The starting design was a 72-residue helical minibinder, set against a DUF2442 domain-containing protein from Pseudomonadota.

Target sequence: MYWDVKVVKPLSDYRIYVEVEDGRKGVFDMKPYLDRGIFRELKDVHYFNQVGIVFGAVTWPNEQDIAPETLLEEMRPLESVAT

Starting binder sequence: QRERLRRARKAFLAAAKAGDPEKALRAVISGRGGDASEYDKLISKGFEIIDLSNMTLEELDNYRKKAIEVLQ

Folding the sequences together gives this model.
Amino acid sequence: MYWDVKVVKPLSDYRIYVEVEDGRKGVFDMKPYLDRGIFRELKDVHYFNQVGIVFGAVTWPNEQDIAPETLLEEMRPLESVAT
Amino acid sequence: QRERLRRARKAFLAAAKAGDPEKALRAVISGRGGDASEYDKLISKGFEIIDLSNMTLEELDNYRKKAIEVLQ
């Protein structure tokens, strides 16, 4: 899918940097989710920093993931290089 | 199809953590829409079956991608 994530990097303050296969880049803030169910484990910064990509989705080792439509709707877009 | 890919991702990660690389590879195949014959194809081409239980997410996704590359 064109919405597959190709890059993820953990940032400070429970944020992640993402790049999507279609060229979009952005920062997603996980703080709104940290009190919800399995996402509570992300409060541990060491665990938060283990974020990766599996099957084109942002994923943590214990199966926390971000729905692609949520990622794209809620991330703060970064301006892509126009030229 | 979003739900199919999410189900395959969860099955892949669970099987890898459980030390069941065959089940993990079958989840990869199912997620791409393949059937059970693709697992036999992987084995016949000599794809290495290894212990996945201590791999990082990056290593796991690379292993998944290598399997897909063999099947192409």
């Amino acid at each position: 899918m064109y919405w597959d994530v190709k890059v993820v990097k953990p940032l400070s303050d429970y944020r992640i940097y993402v790049e999507v296969e279609d060229g979009r880049k952005g920062v997603f803030d996980m703080k709104p989710y940290l009190d919800r169910g399995i996402f509570r484990e992300l409060k541990d910064v060491h665990y938060f920093n283990q974020v990766g990509i599996v099957f084109g989705a942002v994923t943590w080792p214990n199966e926390q993931d971000i729905a692609p439509e949520t990622l794209l709707e809620e991330m703060r877009p970064l301006e892509s290089v126009a030229t | 199809q979003r739900e199919r890919l999410r189900r395959a991702r969860k099955a892949f990660l669970a099987a890898a953590k459980a030390g069941d690389p065959e089940k993990a590879l079958r989840a990869v195949i199912s997620g791409r829409g393949g059937d059970a014959s693709e697992y036999d194809k992987l084995i016949s081409k000599g794809f290495e079956i290894i212990d996945l239980s201590n791999m990082t997410l990056e290593e796991l996704d690379n292993y998944r991608k290598k399997a897909i590359e063999v099947l192409q």

The binder's first and fourth helices flanked target V54 and F55. From helix 1, A8, R9 and F12 leaned on that hydrophobic pair, while R2, R6 and R9 formed salt bridges with target E69 or D65. From helix 4, L57 lay against target V54, W60 and P61, D61 hydrogen-bonded to the F55 backbone, and R64 rested on F55.

All structures and binding effects described here were computed, and none was tested experimentally. Each trial mutated the incumbent, the best binder up to that point.

## Trial 1: N62D

With N62D in binder helix 4, predicted binding held steady. Neither the amide nor the acid made lasting contact with the target, which probably left the new charge little to act on. The starting design remained the incumbent.

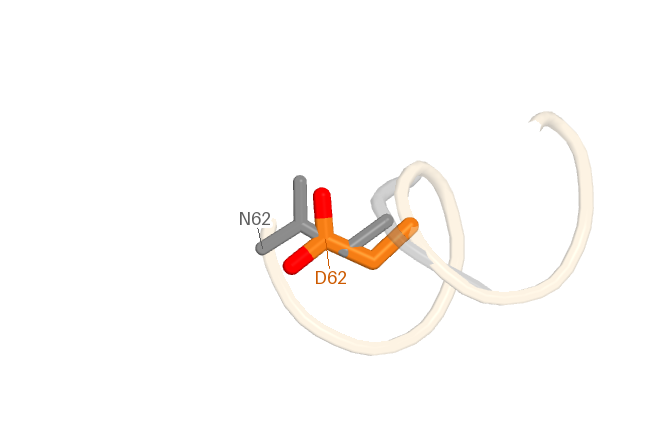
Binder N62D, with no target residue near enough to draw; close-ups show old side chains in gray, new ones in orange and target residues in blue. Each close-up shows one of several predicted models, with close polar atoms joined by dashes; some don't hold up in repeat predictions, and the text doesn't count them.

## Trial 2: F12L, A14K, R32S

Following F12L, A14K and R32S, predicted binding was enhanced. In helix 1, K14 reached target E63 to form a salt bridge that alanine could not, while L12 only grazed V54 and F55, where phenylalanine had packed. S32 in helix 2 brushed F55. The new charge pair was a plausible contributor, though no mutation was tested alone. All three were carried forward.

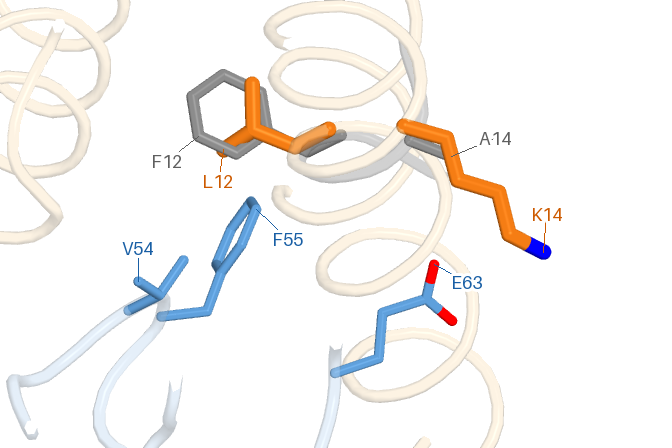
Binder F12L and A14K with target V54, F55 and E63.

## Trial 3: V28D, L57F, R64V

Our model estimated that V28D, L57F and R64V greatly diminished binding. No reliable complex emerged. Previously, V28 had skimmed target F55, R64 had lain against it, and L57 had nestled among G52, V54, T59, W60 and P61. A charge near F55, a bulkier ring or a shortened side chain could each have been responsible. The incumbent stayed.

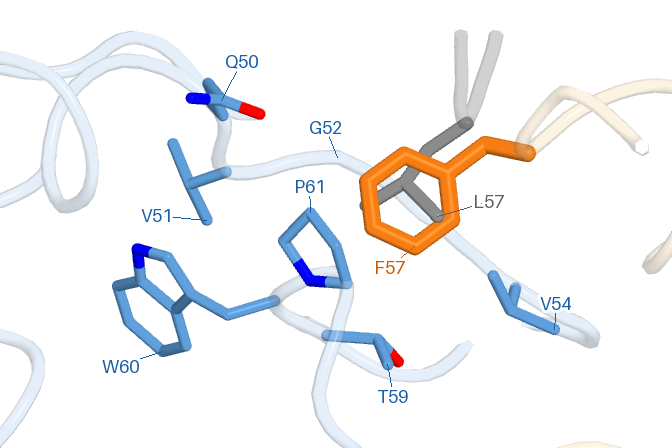
Binder L57F with target G52, V54, T59, W60 and P61.

## Trial 4: A8G

As far as predicted binding went, A8G was neutral. Removing the methyl group loosened this helix 1 position's contact with target F55, while binder R2 and R9 gained packing against target E69 and D65. The methyl seemed dispensable, but the incumbent kept its alanine.

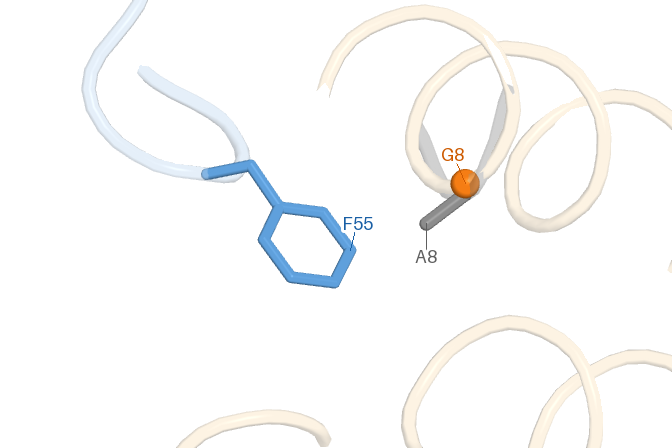
Binder A8G beside target F55.

## Trial 5: L5M

With L5M, modeled binding stayed about level. Leucine in helix 1 had packed against target F55, whereas the longer, more flexible methionine only brushed F55 and M1. Extra reach apparently offered nothing, and the mutation was not adopted.

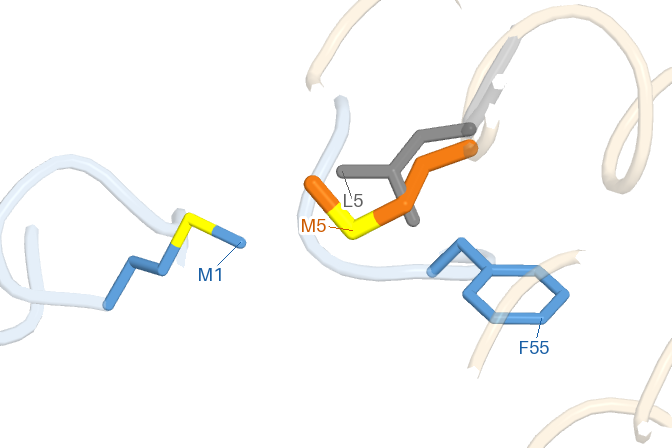
Binder L5M with target M1 and F55.

## Trial 6: L5V

Following L5V, binding was predicted to strengthen. Valine preserved the contact with target F55, binder L12 now settled against that residue too, and binder R9 gained a hydrogen bond to its backbone. The shorter side chain may have let helix 1 seat more snugly. This variant became the incumbent.

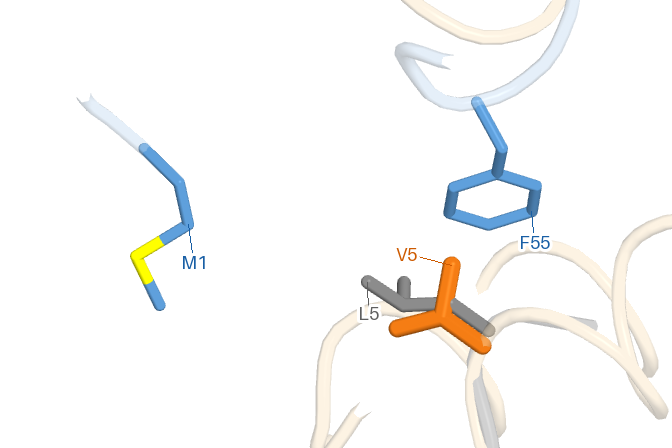
Binder L5V with target M1 and F55.

## Trial 7: R2K, R9Y, A27V

Our model estimated that R2K, R9Y and A27V sharply reduced binding. The binder's placement became uncertain. R2 had paired with target D4, and A27 had just reached F55. R9 had combined a salt bridge to target D65 with backbone hydrogen bonds to V54 and F55. Tyrosine could not supply that charge, although the other mutations may have shared the blame. None was kept.

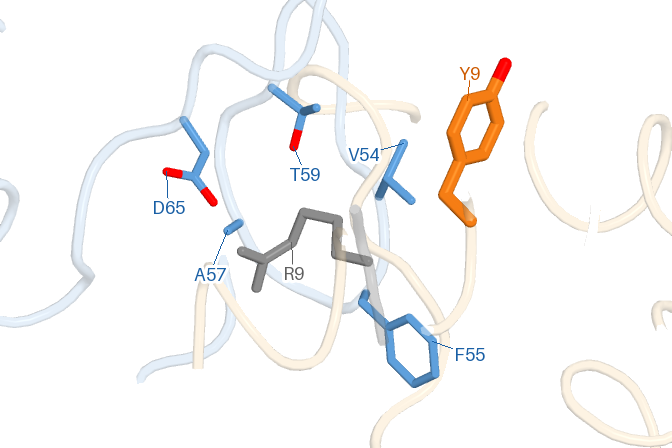
Binder R9Y, overlaid on the incumbent's pose, with target V54, F55 and D65.

## Trial 8: R9L

For predicted binding, R9L was detrimental. Leucine packed against target V54 and T59 but gave up arginine's backbone hydrogen bonds and its salt bridge to D65. Binder K10 picked up a bridge to D65, apparently without making good the loss. The site seemed to need a polar, charged tip as well as a nonpolar stem, and R9 was retained.

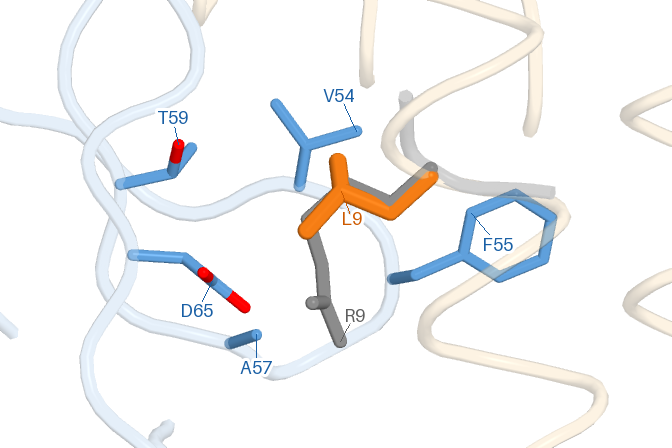
Binder R9L with target V54, F55, T59 and D65.

## Trial 9: R2F, V5L, L12R

With R2F, V5L and L12R, predicted binding weakened severely. The model found no convincing docked arrangement. The mutations removed the charge that had paired with target D4, reversed the favorable valine substitution, and put a charge where leucine had covered target F55. Their separate costs were unresolved, and the incumbent stood.

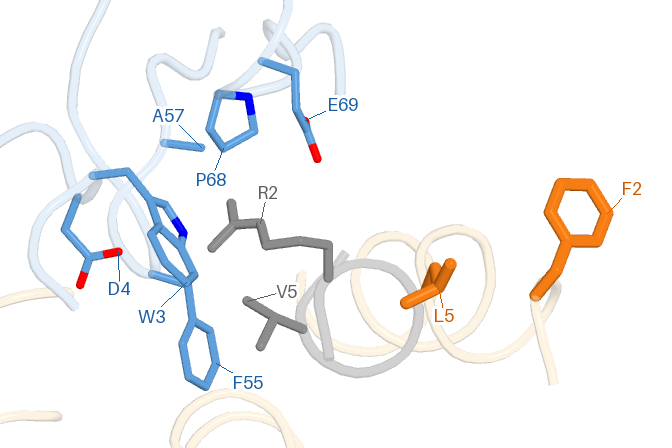
Binder R2F and V5L, overlaid on the incumbent's pose, with target W3, D4, F55 and E69.

## Trial 10: Q1S, V28I, I50V

Following Q1S, V28I and I50V, modeled binding improved. Binder loop positions 1 and 50 had no persistent target contact before or after, and I28 in helix 2 grazed target F55 as valine had. Binder R9 even lost its hydrogen bond to the F55 backbone. The contacts did not explain the gain, but all three mutations entered the incumbent.

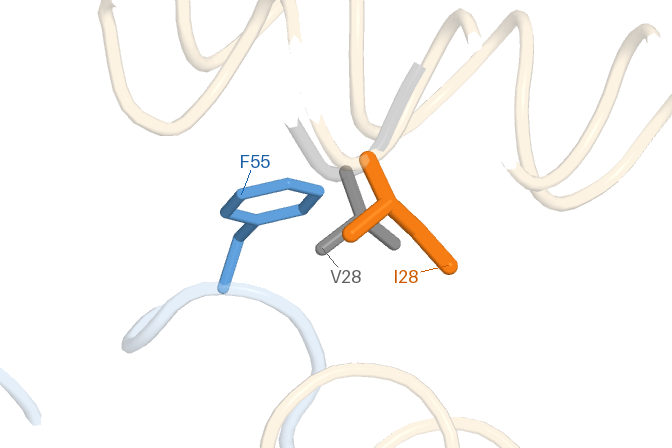
Binder V28I beside target F55.

## Trial 11: R9H, K17M, R64M

Our model estimated that R9H, K17M and R64M greatly weakened binding. H9 hydrogen-bonded to target D65 but formed no salt bridge. M17 lay against target E63, forfeiting lysine's hydrogen bonds to target P61 and N62, while M64 still packed on F55. Binder R6 also traded target D65 for E69. Erosion of the polar network was a likely cause, and the variant was dropped.

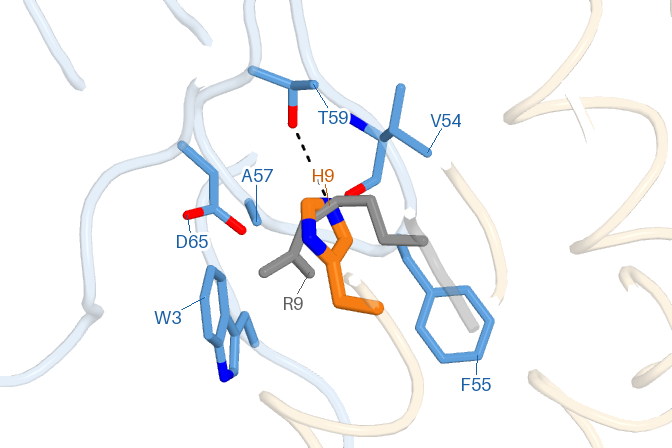
Binder R9H with target V54, A57, T59 and D65.

## Trial 12: L12I, S32E, L57F

In the predictions, L12I, S32E and L57F were highly detrimental. No dependable binding geometry was found. L12 and S32 had both bordered target F55, where altered branching or an added acid might have fitted poorly. Phenylalanine at binder position 57 again accompanied a large loss, suggesting crowding without isolating it. The incumbent was unchanged.

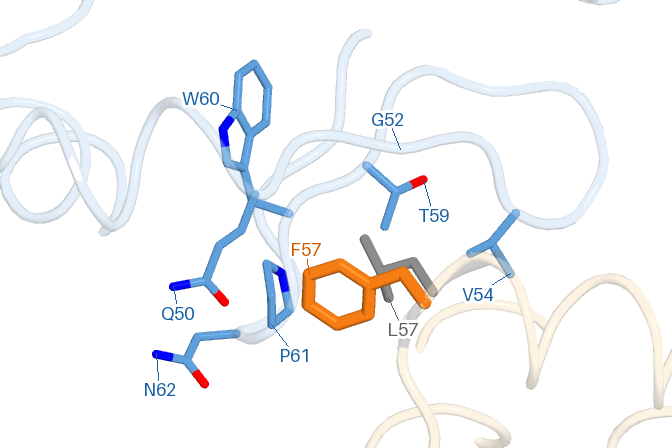
Binder L57F, overlaid on the incumbent's pose, with target G52, V54, W60 and P61.

## Trial 13: R2K, L13Y, R64L

With R2K, L13Y and R64L, predicted binding fell steeply. The complex could not be modeled with confidence. In the incumbent, R2 bridged to target E69, L13 rested on E63 and R64 on F55. Lysine conserved the charge, so arginine's shape, tyrosine's bulk or leucine's shorter reach might have mattered. The mutations were discarded.

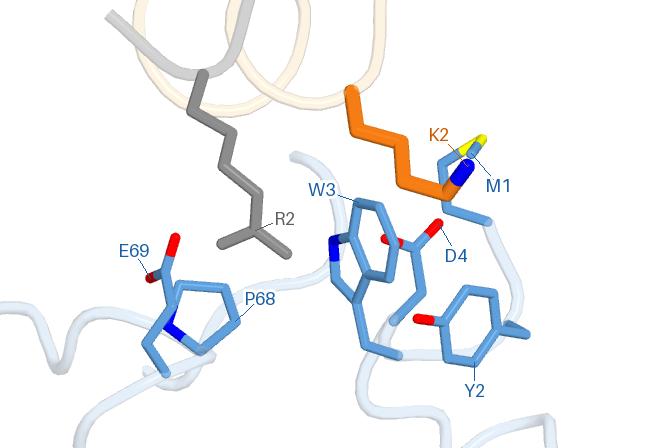
Binder R2K, overlaid on the incumbent's pose, with target W3, D4, P68 and E69.

## Trial 14: R6W

Following R6W, predicted binding was drastically reduced. This single helix 1 mutation left the binder without a well-defined position on the target. Arginine had packed against target D65 and paired with its charge, a role for which a bulky, neutral indole appeared unsuited. R6 stayed.

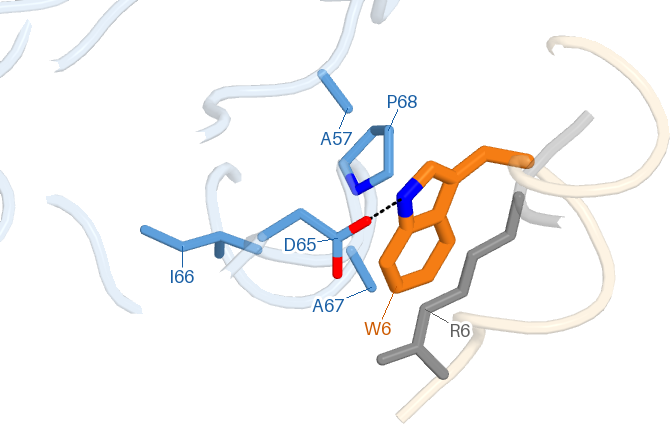
Binder R6W with target D65, A67 and P68.

## Trial 15: R6E, L13I, R64A

Our model estimated that R6E, L13I and R64A cut binding markedly. E6 lost contact with target D65, as might be expected between like charges. I13 and A64 kept only glancing contacts with target E63 and F55, respectively, and the bridge from binder K14 to E63 disappeared. With several supports weakened together, no single cause could be assigned. The incumbent remained.

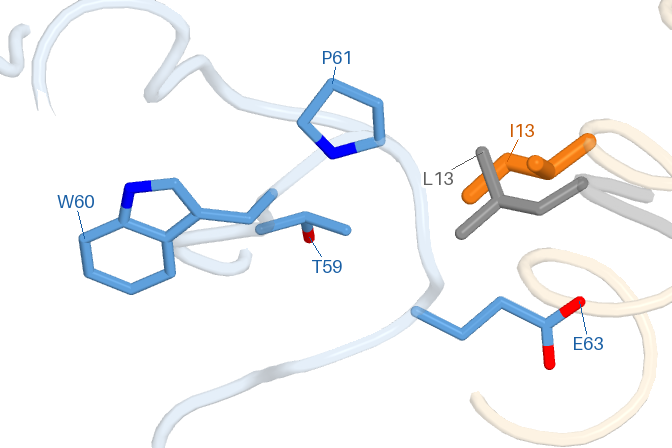
Binder L13I with target T59, W60, P61 and E63.

## Trial 16: L13I, L57D, D61E

For modeled binding, L13I, L57D and D61E were very damaging. No trustworthy pose resulted. Aspartate put a charge in leucine's largely nonpolar niche, glutamate lengthened the side chain that had hydrogen-bonded to the target F55 backbone, and isoleucine reshaped a contact with target E63. Any could have contributed, and none was carried forward.

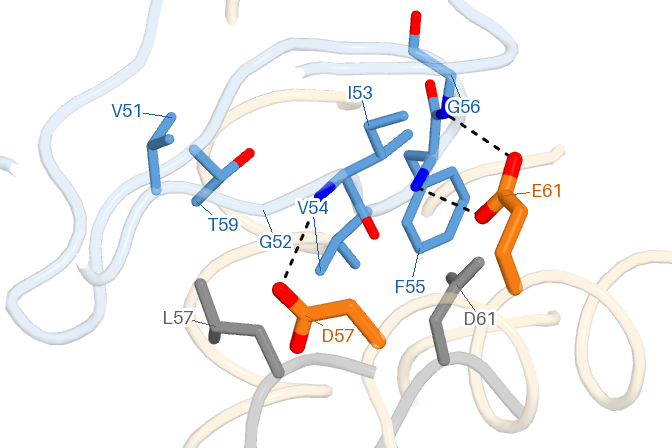
Binder L57D and D61E with target G52, I53, V54 and F55.

## Trial 17: L57S

With L57S, predicted binding weakened greatly. Serine still met target G52 but lost V54, T59, W60 and P61. Across the interface, binder R6 also lost its salt bridge to target D65. Leucine therefore appeared to anchor the wider arrangement, and it was retained.

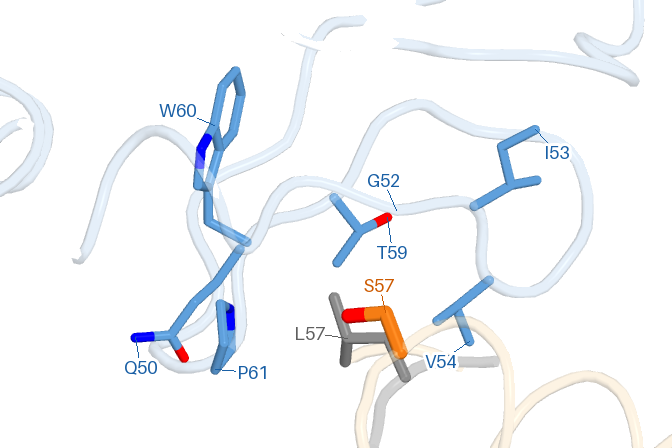
Binder L57S with target G52, V54, T59, W60 and P61.

## The resulting design

The best design was that of trial 10, carrying Q1S, L5V, F12L, A14K, V28I, R32S and I50V. Its interface was modeled with confidence, and its predicted binding far exceeded that of the start.

Final binder sequence: SRERVRRARKALLKAAKAGDPEKALRAIISGSGGDASEYDKLISKGFEIVDLSNMTLEELDNYRKKAIEVLQ

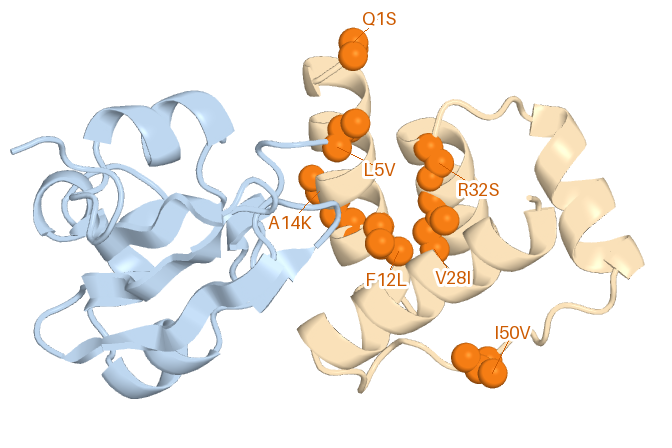
The final complex, with the target in pale blue, the binder in pale orange and side chains differing from the start as orange spheres.

The predictions favored a hydrophobic center bordered by positive charge. Single mutations gave the clearest evidence, supporting leucine at binder position 57 against target V54, W60 and P61, arginines at 6 and 9 facing target D65, and compact valine at 5 beside target F55.

Support was less direct for the rest. Binder A8, L12 and R64 surrounded target F55, and D61 bonded to its backbone. Binder R2 and K14 paired with target E69 and E63, while K17 hydrogen-bonded to target P61 and N62.

The models argued against replacing the arginines near target D65 with neutral or acidic residues, and against a small polar residue at binder position 57. More tentatively, since these came only in combination, they disfavored an aromatic ring or acid at 57 and new charges crowding target F55.